Designing a minibinder against a bacterial VOC domain-containing protein

The surface our binder covers, on a bacterial VOC domain-containing protein, is made of one side of a helix, a strand and the loop that follows it.

Here is the target: MTNINSIEVRLGVTDIFRSVDFYSETLGFRLTTLWPSASPQFAILSRDSTRLQLSKSDSDIHSDQSPMCTLWIDVVNVSESYNTIKDKTSIEWGPEVYSYGRREFAFRDPDGYLVILSETTDDPPTCDGL

And here is the 87-residue starting design: GMTLKELFEEAAELLFEMGEEGVFGEMSDESIVEIFQEQARLEAVLSGEVELSDEEEEELEEKKRNIIRYLRIFQRQFREEEEEAAQ

The binder's third helix lays Tyr70 and Ile73 against the target's hydrophobic Phe17 and Leu31, while its second helix reaches the target's Trp35 and the loop around Ser37. Nothing here is measured: structures and effects on binding are all computed predictions. Each variant is built on the best design so far, which we call the working design.

1. We begin by changing the binder's Arg69 to Val, Gln77 to Glu and Phe78 to Tyr. Predicted affinity decreases sharply, and the binder cannot be placed reliably. Valine cannot keep Arg69's salt bridge to target Asp21, and glutamate lacks the amide with which Gln77 hydrogen-bonds to the backbone of target Leu31. Either loss could matter.

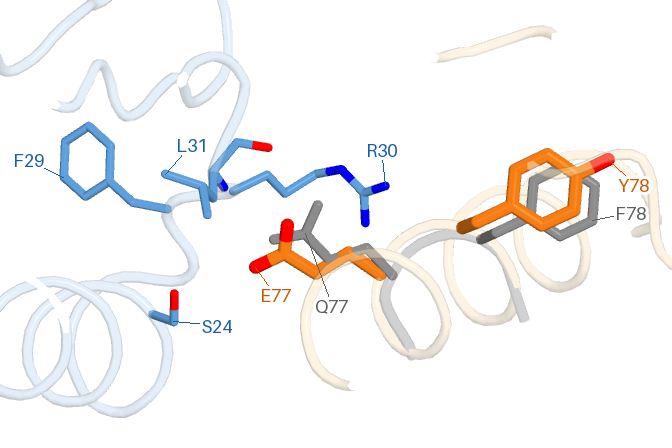
Gln77 to Glu and Phe78 to Tyr, overlaid on the earlier pose, with old side chains gray, new ones orange, and target residues including Arg30 and Leu31 blue. In every panel, a dashed line is a polar contact in that particular model; only those that persist from model to model count as bonds in the text.

2. With Ser31 to Gly, Glu62 to Asp and Arg69 to Tyr, predicted affinity decreases. The tyrosine still lies against target Phe17, but offers target Asp21 a hydrogen bond in place of a salt bridge. The binder's second helix also loses contacts with target Trp35, Pro36 and Ser37, perhaps because glycine loosens that helix.

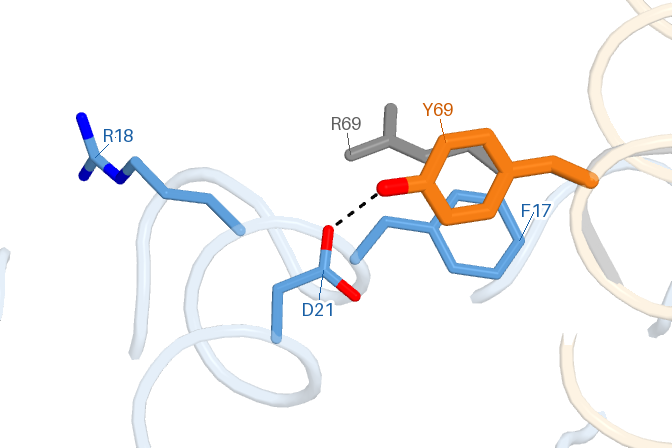
Arg69 to Tyr, beside target Phe17, Arg18 and Asp21.

3. Next come Asn66 to Phe, Arg69 to Val and Phe74 to Ile, and predicted affinity decreases greatly. No dependable complex emerges, so we reason from the old contacts. Asn66 hydrogen-bonds to the backbone of target Ala38 and Arg69 pairs with target Asp21, jobs that hydrophobic side chains cannot take over.

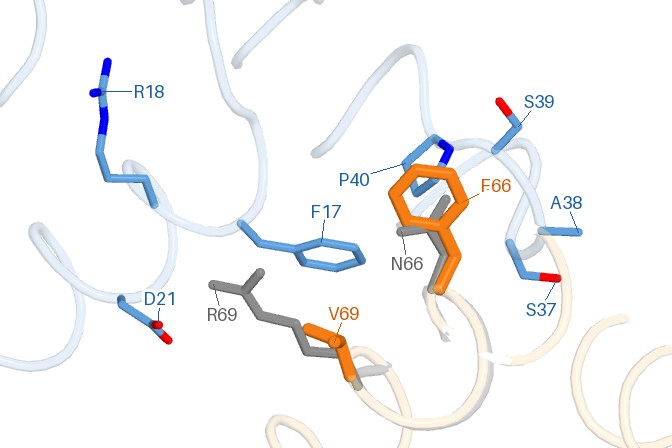
Asn66 to Phe and Arg69 to Val, near target Phe17, Asp21 and Ala38.

4. Changing Glu62 to Trp and Gln77 to Asp brings a large decrease in predicted affinity, with the binder's position left uncertain. Glu62 only grazes the target, whereas Gln77 rests against target Arg30 and Leu31. Aspartate is shorter and cannot donate a hydrogen bond, a plausible cause, though the bulky tryptophan may contribute.

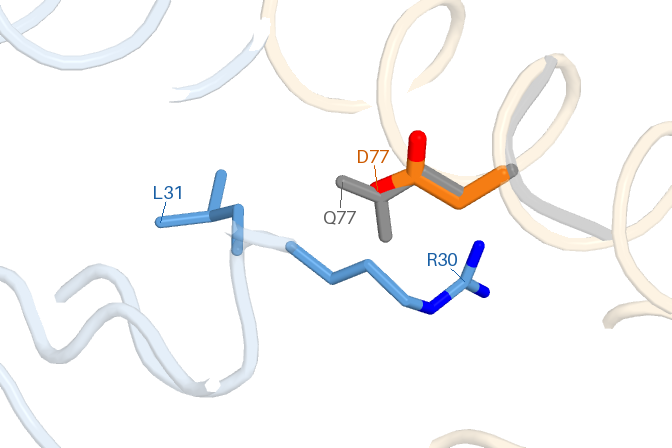
Gln77 to Asp, overlaid on the earlier pose beside target Arg30 and Leu31.

5. Now take Ile73 to Ala by itself. Predicted affinity decreases steeply, and there is no trustworthy placement. Isoleucine spans target Phe17 and Leu31, so a lone methyl group probably leaves a gap in the hydrophobic center of the interface.

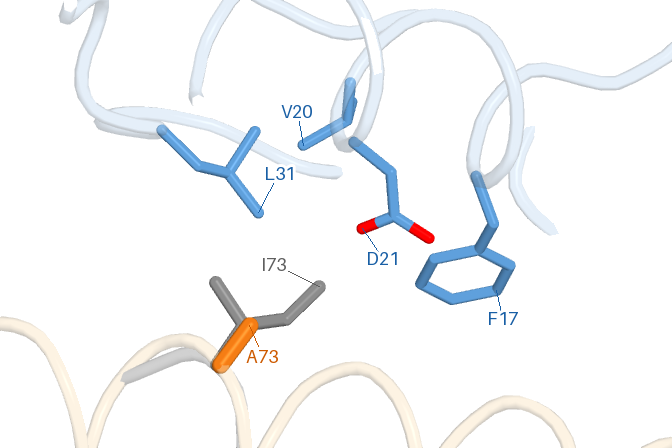
Ile73 to Ala, overlaid on the earlier pose near target Phe17, Val20 and Leu31.

6. For Glu30 to Leu with Asn66 to Val, predicted affinity decreases heavily, and the arrangement is unresolved. Glu30 normally leans on target Trp35, and Asn66 nestles among target Phe17, Ala38 and Pro40. Valine gives up asparagine's hydrogen bond and suits helices poorly, but we cannot separate the two changes.

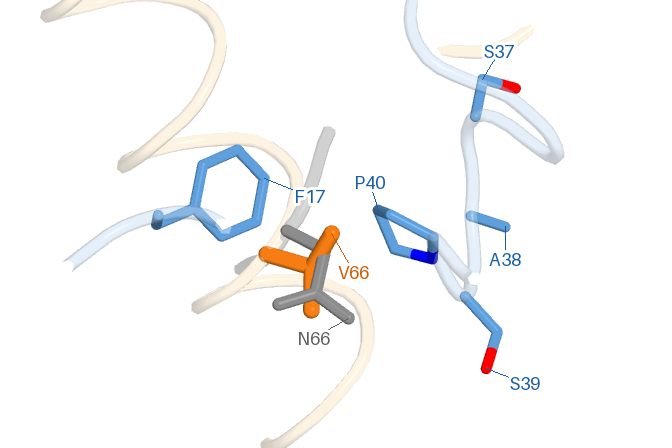
Asn66 to Val, among target Phe17, Ala38 and Pro40.

7. This variant changes Phe24 to Leu and Ile67 to Gln, and predicted affinity increases. Isoleucine touches only target Ala38; glutamine keeps that contact and hydrogen-bonds to target Ser37, a sensible match for a polar loop, although the second helix loses some packing. Binder position 24 makes no lasting contact either way, but could act through the fold. Both changes enter the working design.

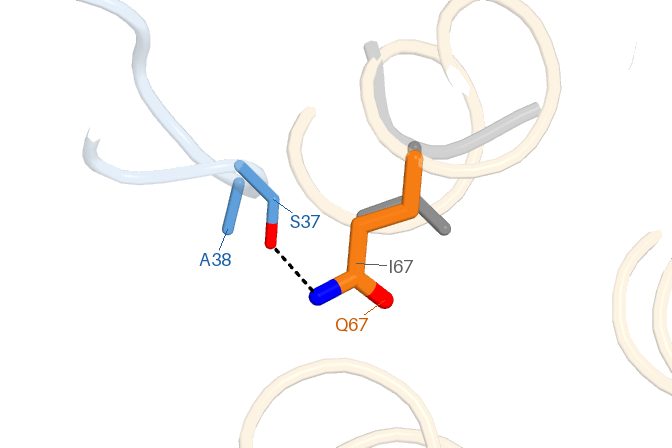
Ile67 to Gln, next to target Ser37 and Ala38.

8. When Ile73 goes to Val, Phe74 to Ala and Glu80 to Met, predicted affinity decreases markedly. Valine keeps target Leu31 but trades Phe17 for Val20, and alanine loses a light touch on the strand. Methionine drops the salt bridge that Glu80 makes to target Arg30 in the working design. Hydrogen bonds to target Ser37 also go, and new salt bridges elsewhere evidently do not compensate.

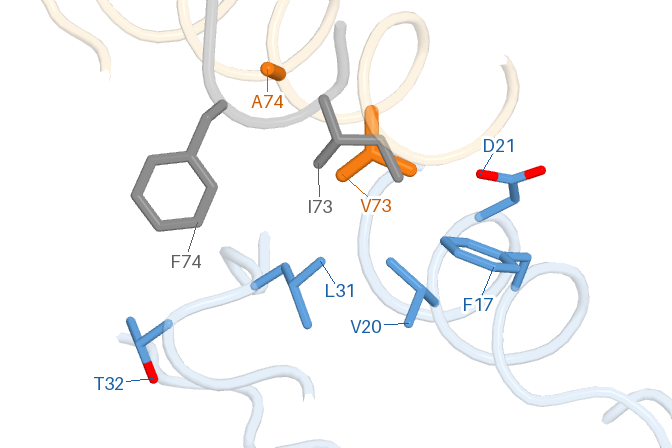
Ile73 to Val and Phe74 to Ala, facing target Phe17, Val20, Leu31 and Thr32.

9. Consider Phe74 to Tyr with Glu80 to Tyr. The decrease in predicted affinity is large. Position 74 still only brushes target Leu31, but target Arg30 loses its salt bridges to the binder's Glu80 and Glu84. That suggests negative charge is valuable at this end of the helix.

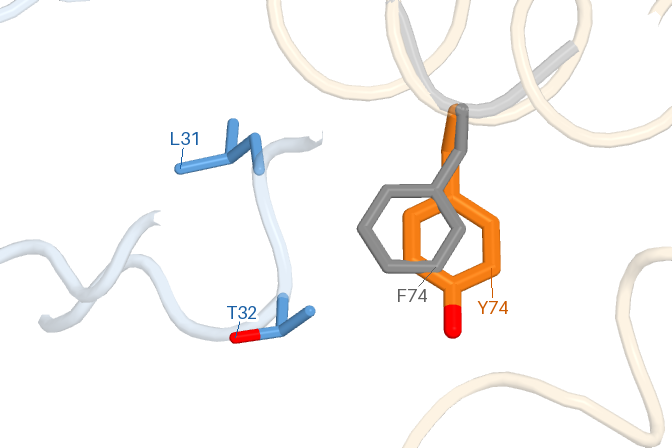
Phe74 to Tyr, beside target Leu31 and Thr32.

10. Glu34 to Thr is a single change, and predicted affinity decreases sharply, leaving no reliable picture of the complex. From the second helix, glutamate hydrogen-bonds to both the backbone and side chain of target Ser37. Threonine, shorter and uncharged, probably cannot reproduce that grip.

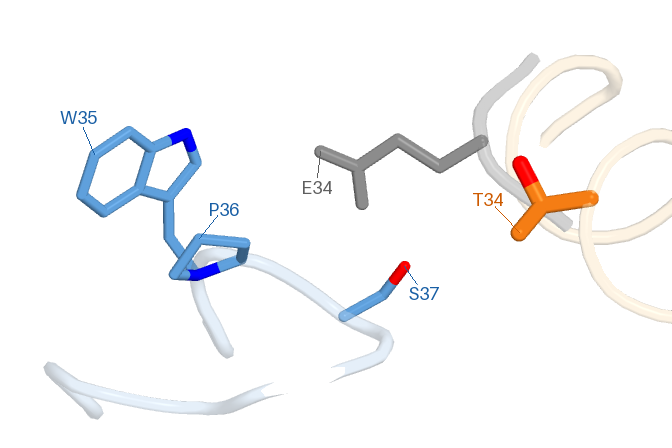
Glu34 to Thr, near target Trp35, Pro36 and Ser37.

11. With Tyr70 to Glu, Ile73 to Thr and Glu80 to Arg, predicted affinity decreases greatly, and the binder finds no definite position. Each change is a possible cause. The first two offer polar groups to the hydrophobic patch around target Leu31, and the third would set a positive charge against target Arg30.

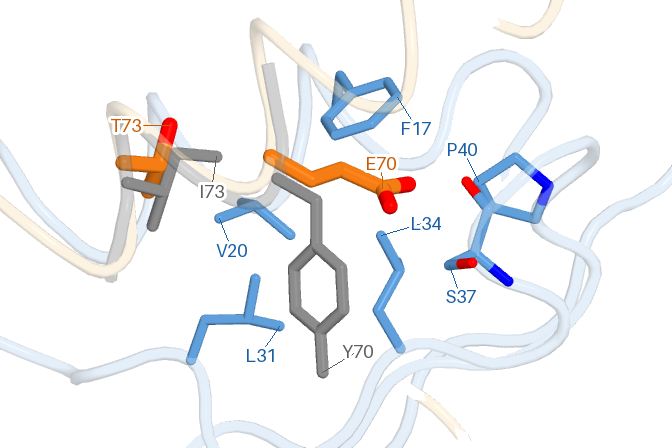
Tyr70 to Glu and Ile73 to Thr, overlaid on the earlier pose near target Phe17, Leu31 and Leu34.

12. We change just Tyr70 to Phe, and predicted affinity increases. The ring meets target Leu31, Leu34 and Ser37 as before, so the contacts do not explain the gain. Perhaps removing the hydroxyl spares the cost of burying a polar group beside leucines. Phe70 joins the working design.

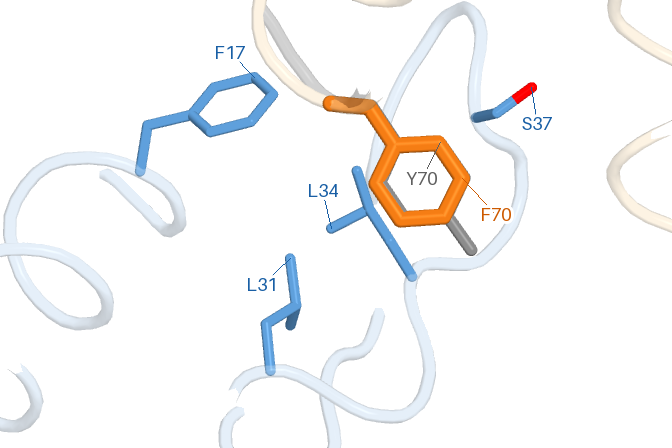
Tyr70 to Phe, among target Phe17, Leu31, Leu34 and Ser37.

13. Ser28 to Pro leaves predicted affinity essentially unchanged. In this binder loop, serine has no persistent partner and proline merely skims target Thr32. Binder Glu34 regains contact with target Pro36, to little apparent effect, and we keep serine.

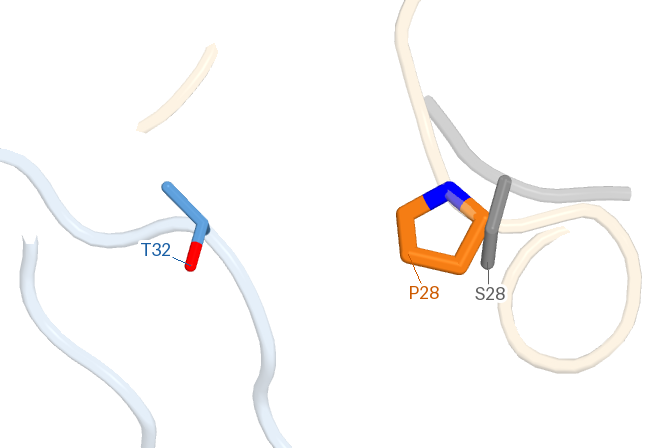
Ser28 to Pro, near target Thr32.

14. After Glu34 to Phe, Lys63 to Tyr and Phe70 to Val, predicted affinity decreases steeply. The new contacts are too uncertain to read. Phenylalanine cannot supply Glu34's hydrogen bonds to target Ser37, valine would cover less of target Leu31 and Leu34 than a ring, and tyrosine may crowd target Ala38.

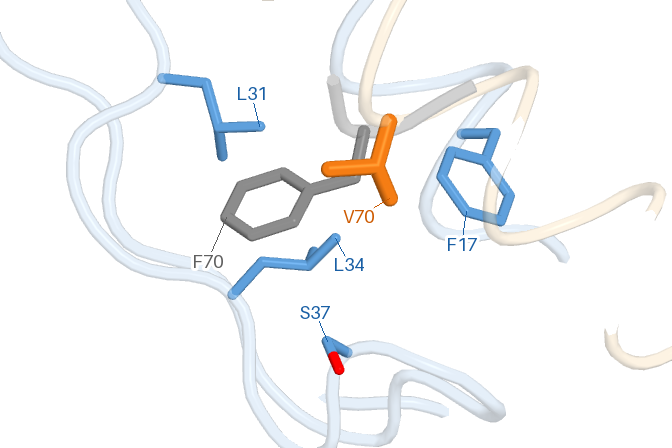
Phe70 to Val, facing target Phe17, Leu31, Leu34 and Ser37.

15. Here we have Glu30 to Phe, Lys63 to Phe and Ile73 to Gln. Predicted affinity decreases by a wide margin, with no convincing fit. A polar amide between target Phe17 and Leu31 is a likely problem, though the new rings, at positions that faced target Trp35 and Ala38, may share the blame.

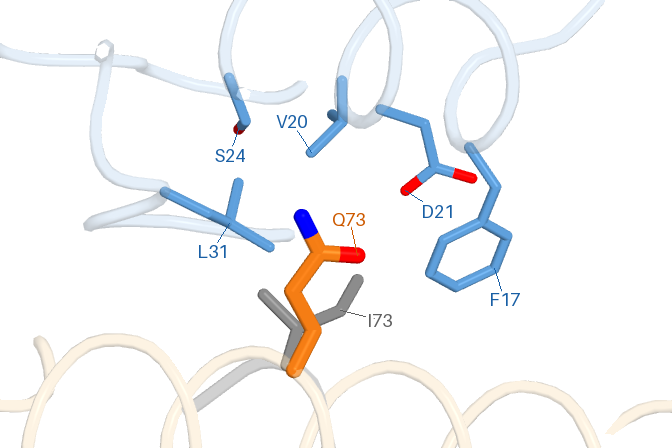
Ile73 to Gln, near target Phe17, Val20 and Leu31.

16. Pairing Phe70 to Tyr with Gln77 to Asn gives a large decrease in predicted affinity. Tyrosine keeps the ring's contacts but restores the hydroxyl whose removal helped earlier. The shorter asparagine still touches target Arg30, yet loses both packing and the backbone hydrogen bond at target Leu31. Both changes probably count, despite renewed packing by the second helix.

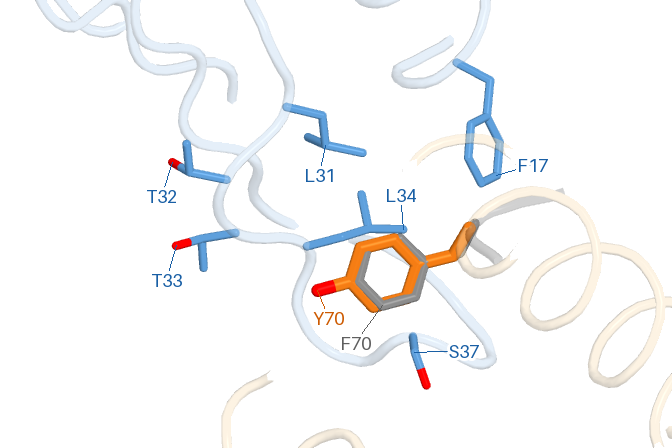
Phe70 to Tyr, beside target Leu31, Leu34 and Ser37.

17. With Lys63 to Tyr and Glu81 to Asn, predicted affinity decreases strongly, and where the binder sits is unclear. Lys63 lies against target Ala38, and Glu81 holds a negative charge near target Arg30. Every variant with a ring at 63 has fared badly, although always alongside other changes.

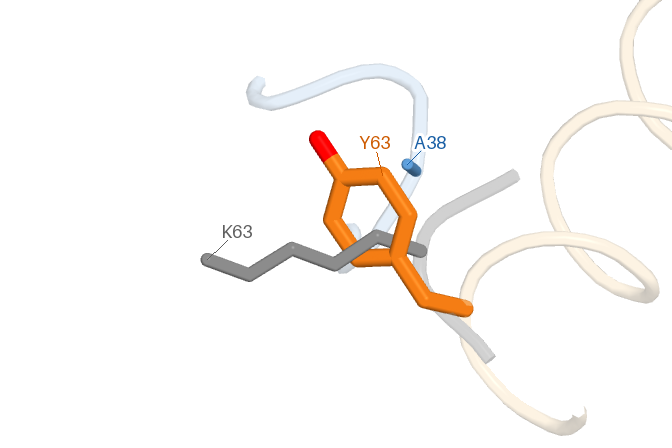
Lys63 to Tyr, next to target Ala38.

18. Now we change Phe36 to Arg, Lys63 to Gln and Phe74 to Met, and predicted affinity increases. Local contacts offer little explanation: 36 stays clear of the target, 63 still meets target Ala38, and 74 still grazes target Leu31. However, binder Glu30 settles back onto target Trp35, and Glu34 onto target Pro36 and Ser37, hinting at a better-seated second helix. All three changes carry forward.

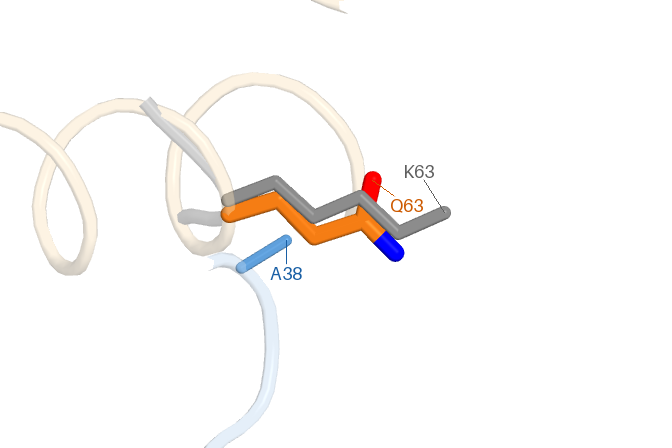
Lys63 to Gln, beside target Ala38.

19. Changing Gln67 to Ile and Glu83 to Ala leaves predicted affinity about level, so the working design stands. Isoleucine rests against target Ser37 and Ala38 without the hydrogen bond, and position 83 has no lasting contact either way. That bond therefore looks dispensable here, which cautions against crediting it for the gain in variant 7.

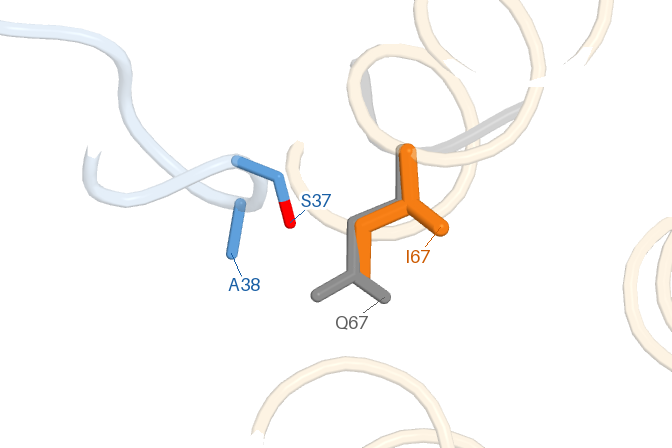
Gln67 to Ile, alongside target Ser37 and Ala38.

The best design overall is variant 18, which carries Phe24 to Leu, Phe36 to Arg, Lys63 to Gln, Ile67 to Gln, Tyr70 to Phe and Phe74 to Met. Its predicted affinity is far above the starting design's, and its interface is modelled with confidence.

Here is its sequence: GMTLKELFEEAAELLFEMGEEGVLGEMSDESIVEIRQEQARLEAVLSGEVELSDEEEEELEEQKRNQIRFLRIMQRQFREEEEEAAQ

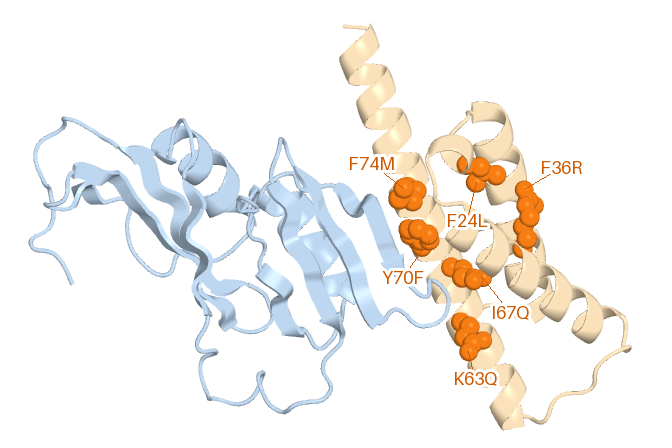
The whole final complex, with the target pale blue, the binder pale orange and side chains that differ from the start as orange spheres.

So what does this target want? The predictions favor a well-filled hydrophobic center over its Phe17, Leu31 and Leu34, with phenylalanine preferred to tyrosine at binder position 70, and isoleucine at 73. They also favor the long, hydrogen-bonding Glu34 reaching target Ser37. These preferences are the firmest, because single changes support them.

Around that center, combined changes suggest keeping Asn66 and Gln77 as amides that reach the target's backbone at Ala38 and Leu31. They also point to matched charges, with Arg69 opposite target Asp21, and glutamates at 80, 81 and 84 around target Arg30. Binder position 67 appears to accept glutamine or isoleucine, and 63 a flexible glutamine or lysine.

The predictions argue against small or polar residues at 70 and 73, shorter side chains at 34 and 77, and giving up the salt bridges. More tentatively, they disfavor aromatic bulk at 63.